# Designing a minibinder against Peptidase M24

The target is Peptidase M24 from Alicyclobacillaceae.

Target sequence: MEIFAQRRARLANLCVECGWKYAVLTHPANWHYFTGVRLEAGERLACLVVSDHGSAIAIAHEMFAAGVERMGVPFELWRDGENAHARLADRLAEGSRVGVDGGLPAHHLIPLMREARHCSFDLADTAIASLRIRKDAREIELLLEASRRADRAVDLVRAHIRPGVSELELADKLARIWREVGSPGMSFPPIVAAGEGGAEPHHEPGARRISPGDVVIVDTGGFCEGYVSDITRTFILGQPSAEFAKVYDAVLRANLAAIAAVRPGVKFCEIDRAARRVIEEAGFGAYFTHRTGHGVGLDIHEPPFVDASNHTEVEPGMAFSIEPGVYLPGKFGVRIEDLVVATEDGALVLNRAPKRLEDVILSVEV

Starting binder sequence: DDFDDAFRFRFRIFLIIFRYLLERFYEYISSGGGNDEDWREFLKELERFLKQFERFLEEYRRRREEERR

This is the structural model for those sequences.
């Protein structure tokens, strides 16, 4: 577990730089990043306290003892009826500045502040993101394998996109498919949007049945050892209309243009601009209503964000989605999403699922 | 030793990419060869990788020569 101790030592250095005596981590992805163990505590206080010297202690409810024990750090367990916030406060030296991650909900933070009234608290998310944003080689291997599973999941789901199948039935099939390709679950609730449902970017799967001529968006993801995948492909059941072909071409070209723009030193807003310009020049700018992408890692959405306002620069090891989309109200939508990792020489594209127009034309025949 | 760490990271990335390309090629031939467009796409990716890797190796050699002086 050398890597997790190294990560805690780096966090300790950030604590020193920020003037924090401690960092208090409650977000499950941060627990995973710093210990190798992901803990979902629900409404109960569970935290990892890392000092400015790199020492660590976990505080959690006794029902999580097995998971906490696997972390390989000192721990304290509390029971129902005990004051968990007072236990945490007792670990914080009087007068300390404390960085807390954004996973600490107000119903824990406020009692903690009352118990530790001589401490001050800052949000640690920016500092923690500075560690997690650049992936090491092992993290990149896990993201690549997660994305290979995603490619396979999309390949398997194609056969189930048929007339008469509902969006909900396809979403249920995806859940099984993810287990078949080696993921213990889905990294987010899938989007399956048929026909006019695809004109809503965050459409929830419903009872709508797929019909010949439908455009079908499938947006899905899974895991590999806690690292996520996120892929979108858009299919057409039968021959494309001229309108669909034009929109699809614009979105595909936008996806490829943004991918081609990725290299160290480029700003994320420039990557967003590369995709958006293609769609604007095709006449669909008003219908590209969201950012181009977001970072991935142990969370499905984490820095960096690929949007018009992000002026930070790409660095090698940053992993993020490229997912331009066009949504025509009442008609259909198209989104094409791949994950990339920035390298010294450009982008390593993690997804290989086919995305040429001819690749996404599905037969209406049984 | 920061140079050595950066070089090892970049080299490991090249190993990851190369292994991935070889696995794709193996899957391609195992499935009966796919179509001509898939083959051309693979060859373009392989050529790009080889050019990038060659540049990387040349950078390393030049850096080591400069350090010995």
């Amino acid at each position: 577990m050398e890597i997790f101790a190294q990560r805690r030592a780096r966090l300790a250095n950030l604590c020193v730089e920020c003037g924090w005596k401690y960092a208090v981590l409650t977000h499950p992805a941060n627990w995973h990043y710093f210990t190798g163990v992901r803990l979902e505590a629900g409404e109960r206080l569970a935290c990892l306290v890392v000092s400015d010297h790199g020492s660590a202690i976990a505080i959690a409810h006794e029902m999580f003892a097995a998971g906490v024990e696997r972390m390989g750090v000192p721990f304290e367990l509390w029971r129902d009826g005990e004051n968990a916030h007072a236990r945490l406060a007792d670990r914080l030296a009087e007068g300390s500045r404390v960085g807390v991650d954004g996973g600490l909900p107000a119903h824990h933070l406020i009692p903690l502040m009352r118990e530790a009234r001589h401490c001050s608290f800052d949000l640690a998310d920016t500092a923690i993101a500075s560690l997690r944003i650049r992936k090491d080689a092992r993290e990149i291997e896990l993201l690549l394998e997660a994305s290979r599973r995603a490619d396979r999941a999309v390949d398997l789901v194609r056969a189930h996109i048929r007339p008469g199948v509902s969006e909900l039935e396809l979403a249920d099939k995806l859940a099984r498919i993810w287990r078949e390709v080696g993921s213990p679950g889905m990294s987010f609730p899938p989007i399956v949007a048929a026909g006019e449902g695809g004109a809503e970017p965050h459409h929830e799967p419903g009872a709508r049945r797929i019909s010949p001529g439908d455009v079908v968006i499938v947006d899905t993801g899974g895991f590999c050892e806690g690292y996520v995948s996120d892929i979108t492909r858009t299919f057409i059941l039968g021959q494309p209309s001229a309108e669909f072909a034009k929109v699809y071409d614009a979105v595909l070209r936008a996806n490829l243009a943004a991918i081609a723009a990725v290299r160290p030193g480029v700003k994320f807003c420039e990557i967003d601009r590369a995709a958006r310009r293609v769609i604007e020049e095709a006449g669909f700018g008003a219908y590209f209503t969201h950012r181009t992408g977001h970072g991935v890692g142990l969370d499905i959405h984490e820095p960096p964000f690929v949007d018009a306002s992000n002026h930070t620069e790409v660095e090698p090891g940053m992993a993020f989605s490229i997912e331009p989309g066009v949504y025509l109200p009442g008609k259909f939508g198209v989104r094409i999403e791949d994950l990339v990792v920035a390298t010294e020489d450009g982008a390593l594209v993690l997804n290989r699922a086919p995305k040429r127009l001819e690749d996404v034309i599905l037969s209406v025949e049984v | 030793d920061d140079f050595d760490d950066a070089f090892r990271f970049r080299f490991r990335i090249f190993l990851i990419i190369f292994r991935y390309l070889l696995e794709r090629f193996y899957e391609y031939i195992s499935s009966g060869g796919g179509n001509d467009e898939d083959w051309r796409e693979f060859l373009k990716e392989l050529e790009r990788f080889l050019k990038q890797f060659e540049r990387f190796l040349e950078e390393y050699r030049r850096r080591r020569e400069e350090e010995r002086r």

All structures and binding effects described here are predicted by computation, not measured at the bench.

## 1. L22F

Leu22, in the binder's first helix, makes no lasting contact with the target. With phenylalanine there, predicted binding is essentially unchanged. The ring finds no partner either, and the starting design remains the reference for comparison.

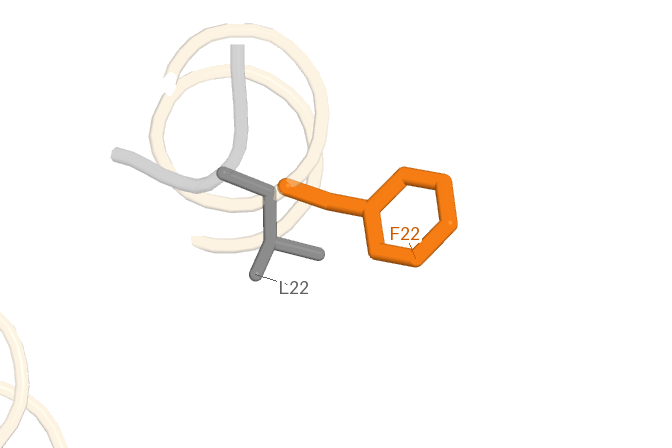
L22F, with no target residue near enough to draw; close-ups show the old side chain in gray, the new in orange and target residues in blue. Here and below, any dashes link polar atoms that lie close in one sampled model; the description keeps to bonds found in a majority of the models.

## 2. Q52E

Gln52, in the binder's second helix, rests against target Asp345. The glutamate variant is expected to be a much weaker binder and is dropped. It has no reliable modelled pose, but placing a negative charge beside aspartate is a plausible cause.

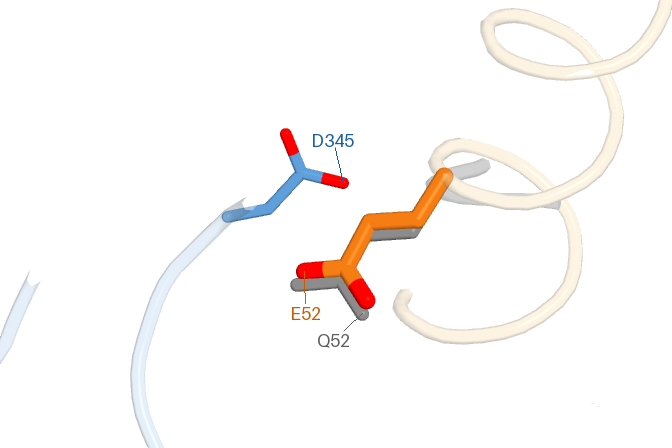
Q52E beside target Asp345.

## 3. R10K/R12K

In the first helix, Arg10 lies against target Glu344, and Arg12 against target Ala137. Changing both to lysine is expected to give a weaker binder, so neither substitution is kept. The pose becomes uncertain. Since charge is preserved, arginine's reach or shape may matter at one or both positions.

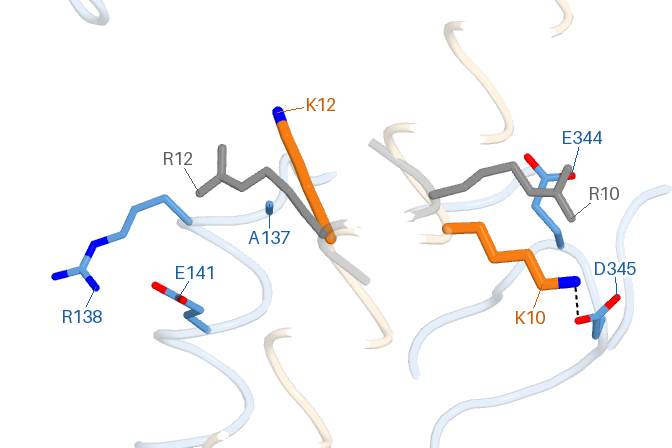
R10K/R12K with target Ala137, Arg138, Glu141, Glu344 and Asp345.

## 4. R10K

This variant changes only Arg10, the neighbor of target Glu344. It too is expected to be a weaker binder and is set aside. Again no dependable pose emerges. R10K alone is enough to cause a loss, perhaps because lysine lacks arginine's broad guanidinium group, which offers more surface and more hydrogen-bond donors.

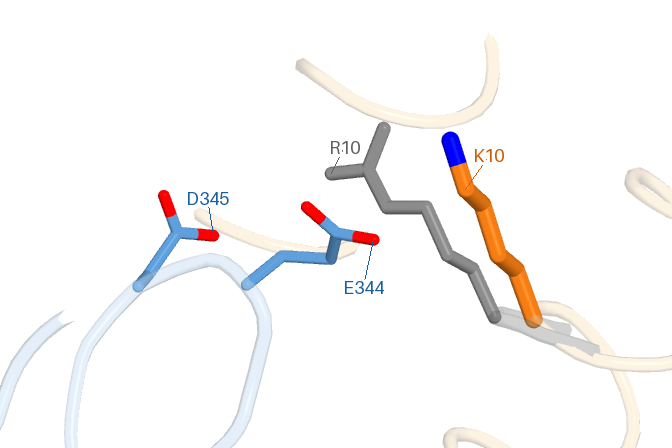
R10K near target Glu344 and Asp345.

## 5. E37A/Q52Y

On the second helix, Glu37 forms a salt bridge with target Arg356, while Gln52 touches target Asp345. The expected result is a weaker binder, and the reference stands. The variant cannot be placed with confidence. Alanine cannot form the bridge and tyrosine may crowd Asp345, but their effects cannot be separated.

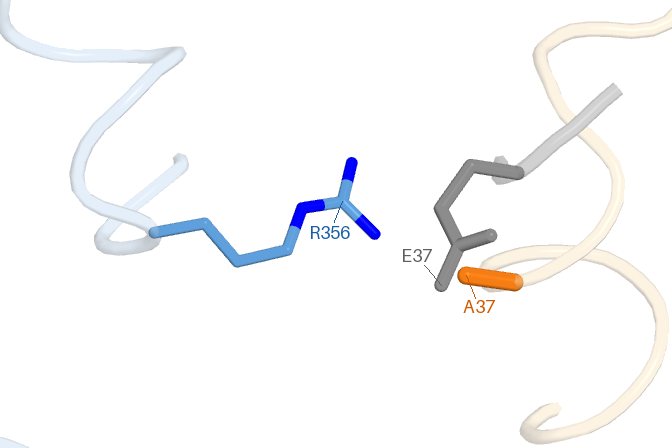
E37A with target Arg356.

## 6. I13Q/R55K

Ile13, in the first helix, packs against target Ile140; Arg55, in the second, only grazes target Asp345. This variant is expected to bind far more weakly and is discarded. Its pose is unresolved. A polar amide probably suits the hydrophobic Ile140 poorly, although R55K may contribute.

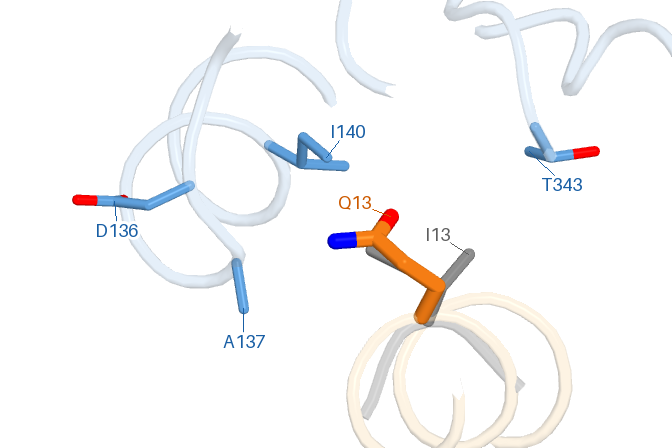
I13Q, overlaid on the reference pose, with target Asp136, Ala137, Ile140 and Thr343.

## 7. I16V

Ile16, in the first helix, contacts Ala137 and Glu141 on a target helix. Valine is expected to make a much stronger binder, and this variant becomes the reference.

Val16 keeps the same partners, but its neighbors adjust. Binder Arg10 now forms a salt bridge with target Glu344, Phe14 also reaches Glu344, and Ile13 gains target Ala137. Meanwhile, binder Phe9 leaves Ile140 and Arg12 leaves Ala137. Removing one carbon probably lets the helices settle together more comfortably.

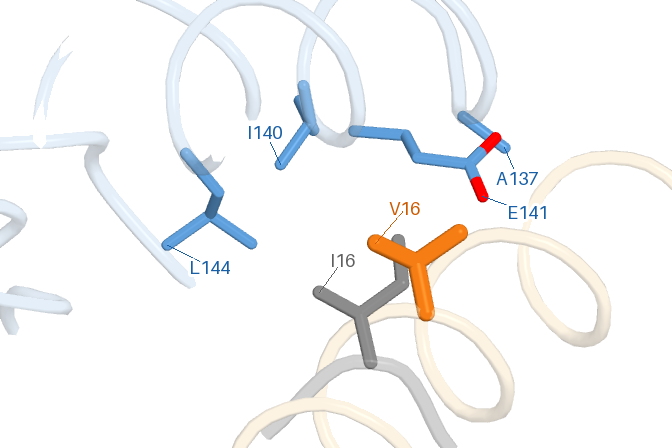
I16V with target Ala137, Ile140, Glu141 and Leu144.

## 8. F14Y/E27L

Both positions lie in the first helix. Phe14 leans on target Glu344, while Glu27 has no persistent contact in this reference. Predicted binding stays about the same, and the pair is not adopted. Tyr14 keeps the packing and adds a hydrogen bond to Glu344; Leu27 finds no partner. Either the bond adds little or E27L offsets it.

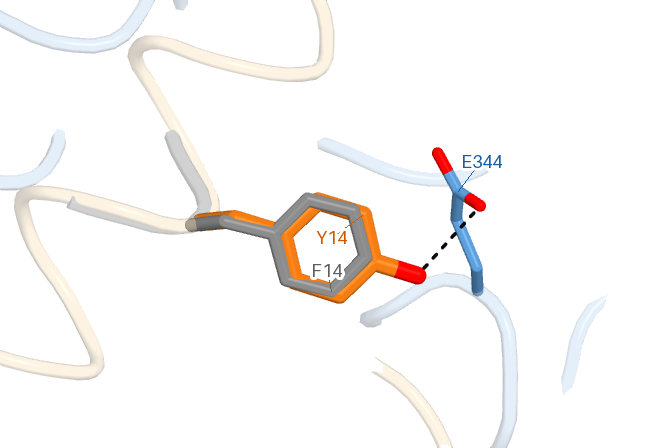
F14Y beside target Glu344.

## 9. D38E

Asp38, in the second helix, has no stable partner on the target. Glutamate is expected to bind comparably, so the reference is unchanged. The longer side chain gains no contact, and binder Tyr20 stops packing against target Arg352 at no evident cost.

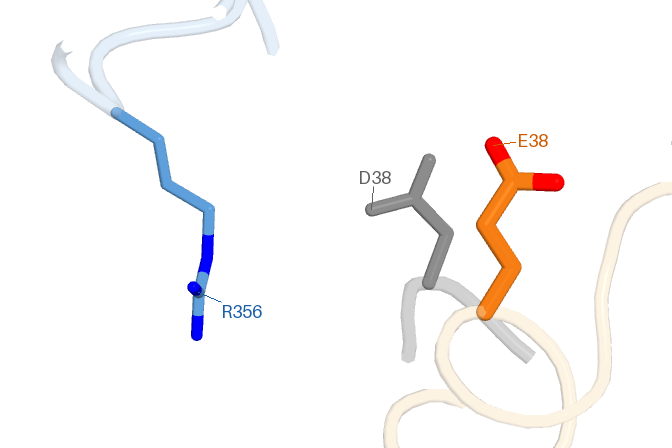
D38E with target Arg356.

## 10. Y20E

Tyr20, in the first helix, packs against target Leu144, Leu348 and Arg352, and hydrogen-bonds to that arginine. The variant is expected to be neither stronger nor weaker and is not kept. Glu20 retains only Leu144, while binder Arg24 gains a hydrogen bond to the backbone of target Val349. That may compensate, but even a well-connected residue can evidently be replaceable.

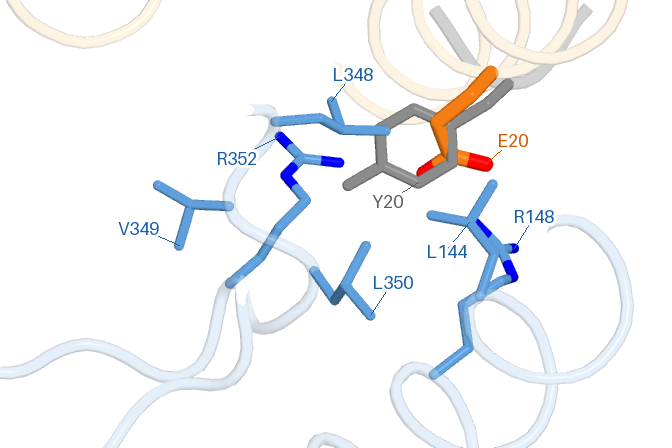
Y20E among target Leu144, Arg148, Leu348, Val349, Leu350 and Arg352.

## 11. N35S

Asn35, in the loop between the binder's helices, just brushes target Arg356. Serine leaves predicted binding much as it was and is not carried forward. The contact disappears, suggesting that it contributes little.

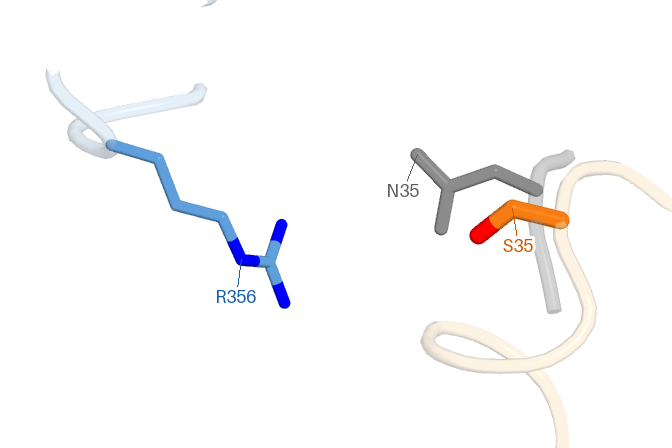
N35S near target Arg356.

## 12. I13L

Binder Ile13 now sits against both Ala137 and Ile140 of the target. Its isomer leucine is expected to give a far weaker binder and is rejected. No trustworthy pose remains. Because size and hydrophobicity barely change, this patch probably needs isoleucine's branching near the backbone, which glutamine also lacks.

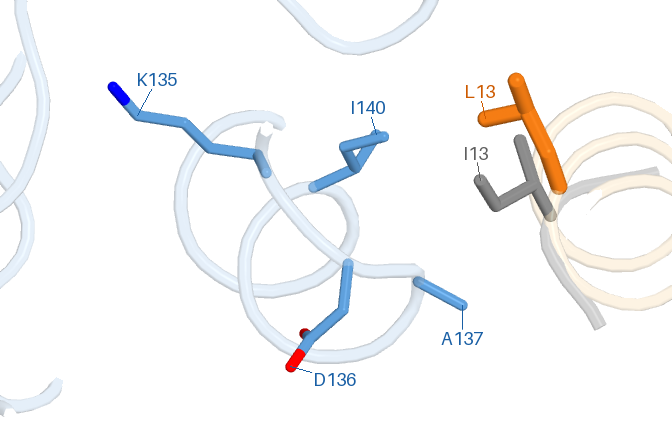
I13L with target Lys135, Asp136, Ala137 and Ile140.

## 13. F14L/Y20M

Binder Phe14 contacts target Glu344, and Tyr20 spans target Leu144, Leu348 and Arg352. Replacing both rings is expected to produce a much weaker binder, so the reference holds.

Leu14 loses Glu344, Met20 keeps only Leu144, and the binder shifts. Its Phe9 picks up target Ile140 and Pro316, but Ile13 and Val16 leave Ala137, and Arg10 merely touches Glu344 instead of forming a salt bridge. Since Y20E is tolerated, the cause may be Leu14 or the loss of both rings together; neither substitution is tested alone.

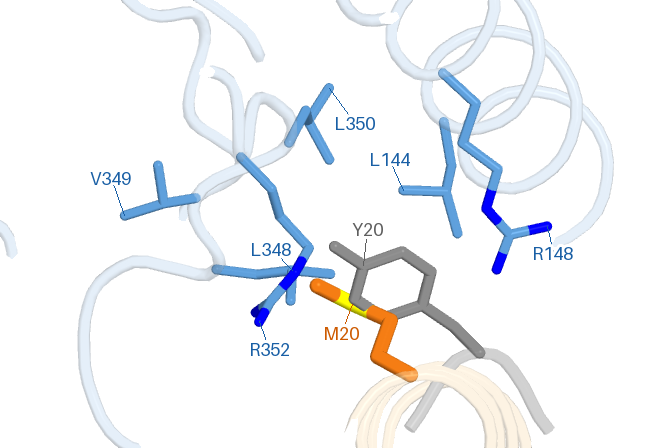
Y20M among target Leu144, Arg148, Leu348, Val349, Leu350 and Arg352.

## 14. R19M

Arg19, in the first helix, forms a salt bridge with target Glu141. With methionine, an equally strong binder is expected, and the reference stays. Met19 makes no lasting contact, and binder Tyr20 loses its packing on target Arg352. The bridge seems dispensable, perhaps because water competes for both charges.

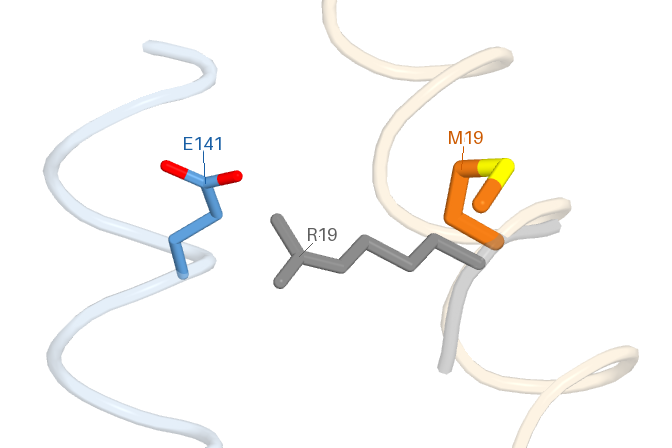
R19M with target Glu141.

## 15. F14K

Here lysine replaces binder Phe14, which rests on target Glu344. Predicted binding hardly moves, and the substitution is not retained. Lys14 forms a salt bridge with Glu344, apparently a fair trade for the ring's packing. Phenylalanine, tyrosine and lysine all engage this glutamate, whereas leucine in variant 13 does not.

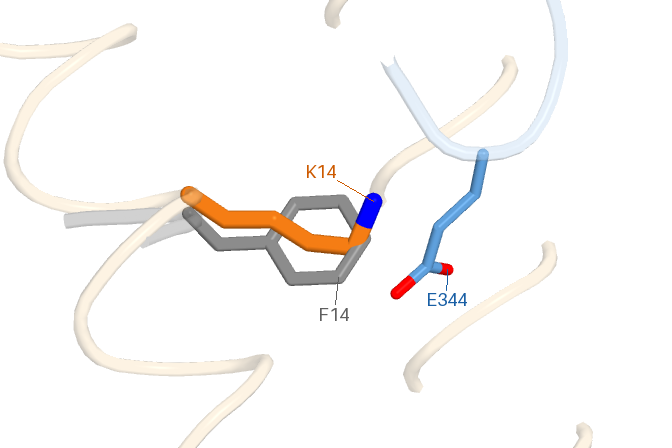
F14K beside target Glu344.

## 16. F14Y/R24V

Binder Phe14 touches target Glu344, while Arg24, further along the first helix, lies against target Arg352, bringing like charges together. This variant is expected to be a stronger binder and becomes the reference.

Tyr14 packs against Glu344 and hydrogen-bonds to it, and Val24 keeps contact with Arg352 without the positive charge. F14Y brings no gain alongside E27L, which hints that relieving repulsion matters, but neither substitution is isolated.

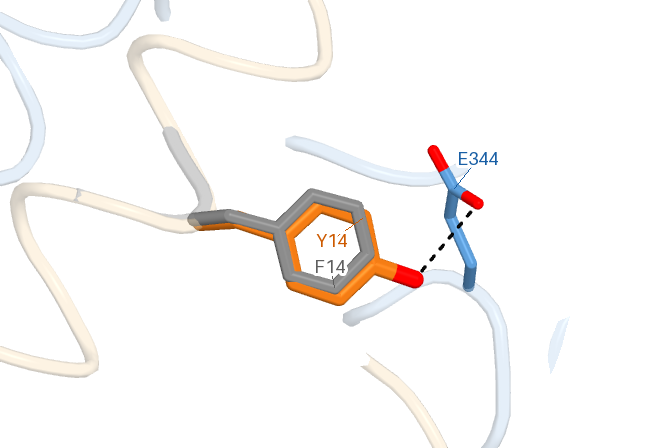
F14Y with target Glu344.

## 17. E45Q/Q52E

In the second helix, Glu45 forms a salt bridge with target Arg352, and Gln52 rests on target Asp345. A weaker binder is expected from this pair, which is not kept.

Gln45 loses the bridge and only skims target Leu348 and Val349. Binder Glu27 pairs with Arg352 instead, and Tyr20 loses its hold on that arginine. Glu52 packs against target Glu344 and Asp345 and hydrogen-bonds to their backbone and to Thr343, but its charge lies close to that of Asp345. Repulsion would fit variant 2 as well, though the lost bridge may share responsibility.

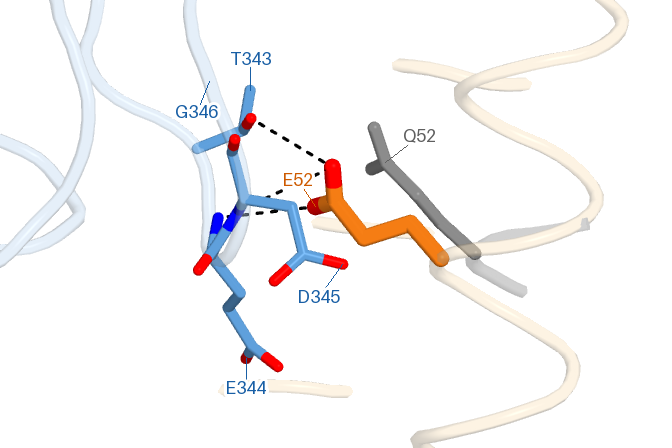
Q52E with target Thr343, Glu344, Asp345 and Gly346.

## The final design

The best design is variant 16, carrying F14Y/I16V/R24V. It has a confidently modelled interface and is expected to be a much stronger binder than the starting design.

Final sequence: DDFDDAFRFRFRIYLVIFRYLLEVFYEYISSGGGNDEDWREFLKELERFLKQFERFLEEYRRRREEERR

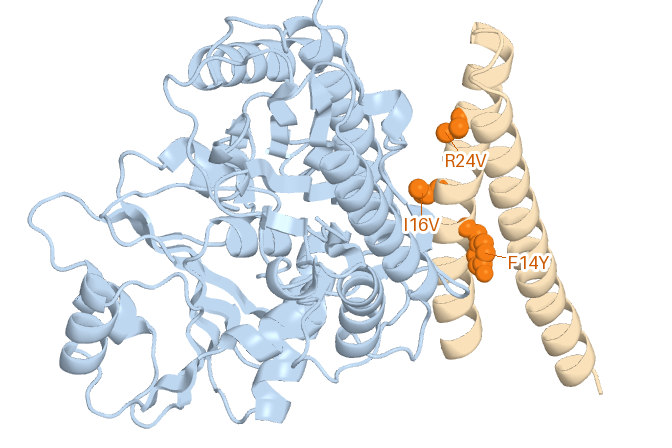
The final complex, with the target in pale blue, the binder in pale orange and the side chains that differ from the start as orange spheres.

## What this target wants from a binder

The predictions favor a precisely shaped hydrophobic face on the binder's first helix. Isoleucine at 13 and the smaller valine at 16 fit the target helix around Ala137 and Ile140. Binder Ile17 and Tyr20 extend this face toward target Leu348 and Leu144, although position 20 also tolerates glutamate.

Around this core, they favor complementary polar groups. The target's acidic Glu344–Asp345 loop suits arginine at binder position 10, an aromatic ring or lysine at 14, and neutral glutamine at 52, with Arg55 also bridging to Asp345. Target Arg352 is met by binder Glu45 and uncharged Val24. Binder Asp38 pairs with target Arg356 in the final model, though the value of that bridge is untested. Substitutions at 19, 22 and 35 make little predicted difference.

The predictions argue against leucine at 13, lysine at 10, glutamate at 52 and the F14L/Y20M pair. More tentatively, they disfavor a polar residue at 13 and a positive charge at 24.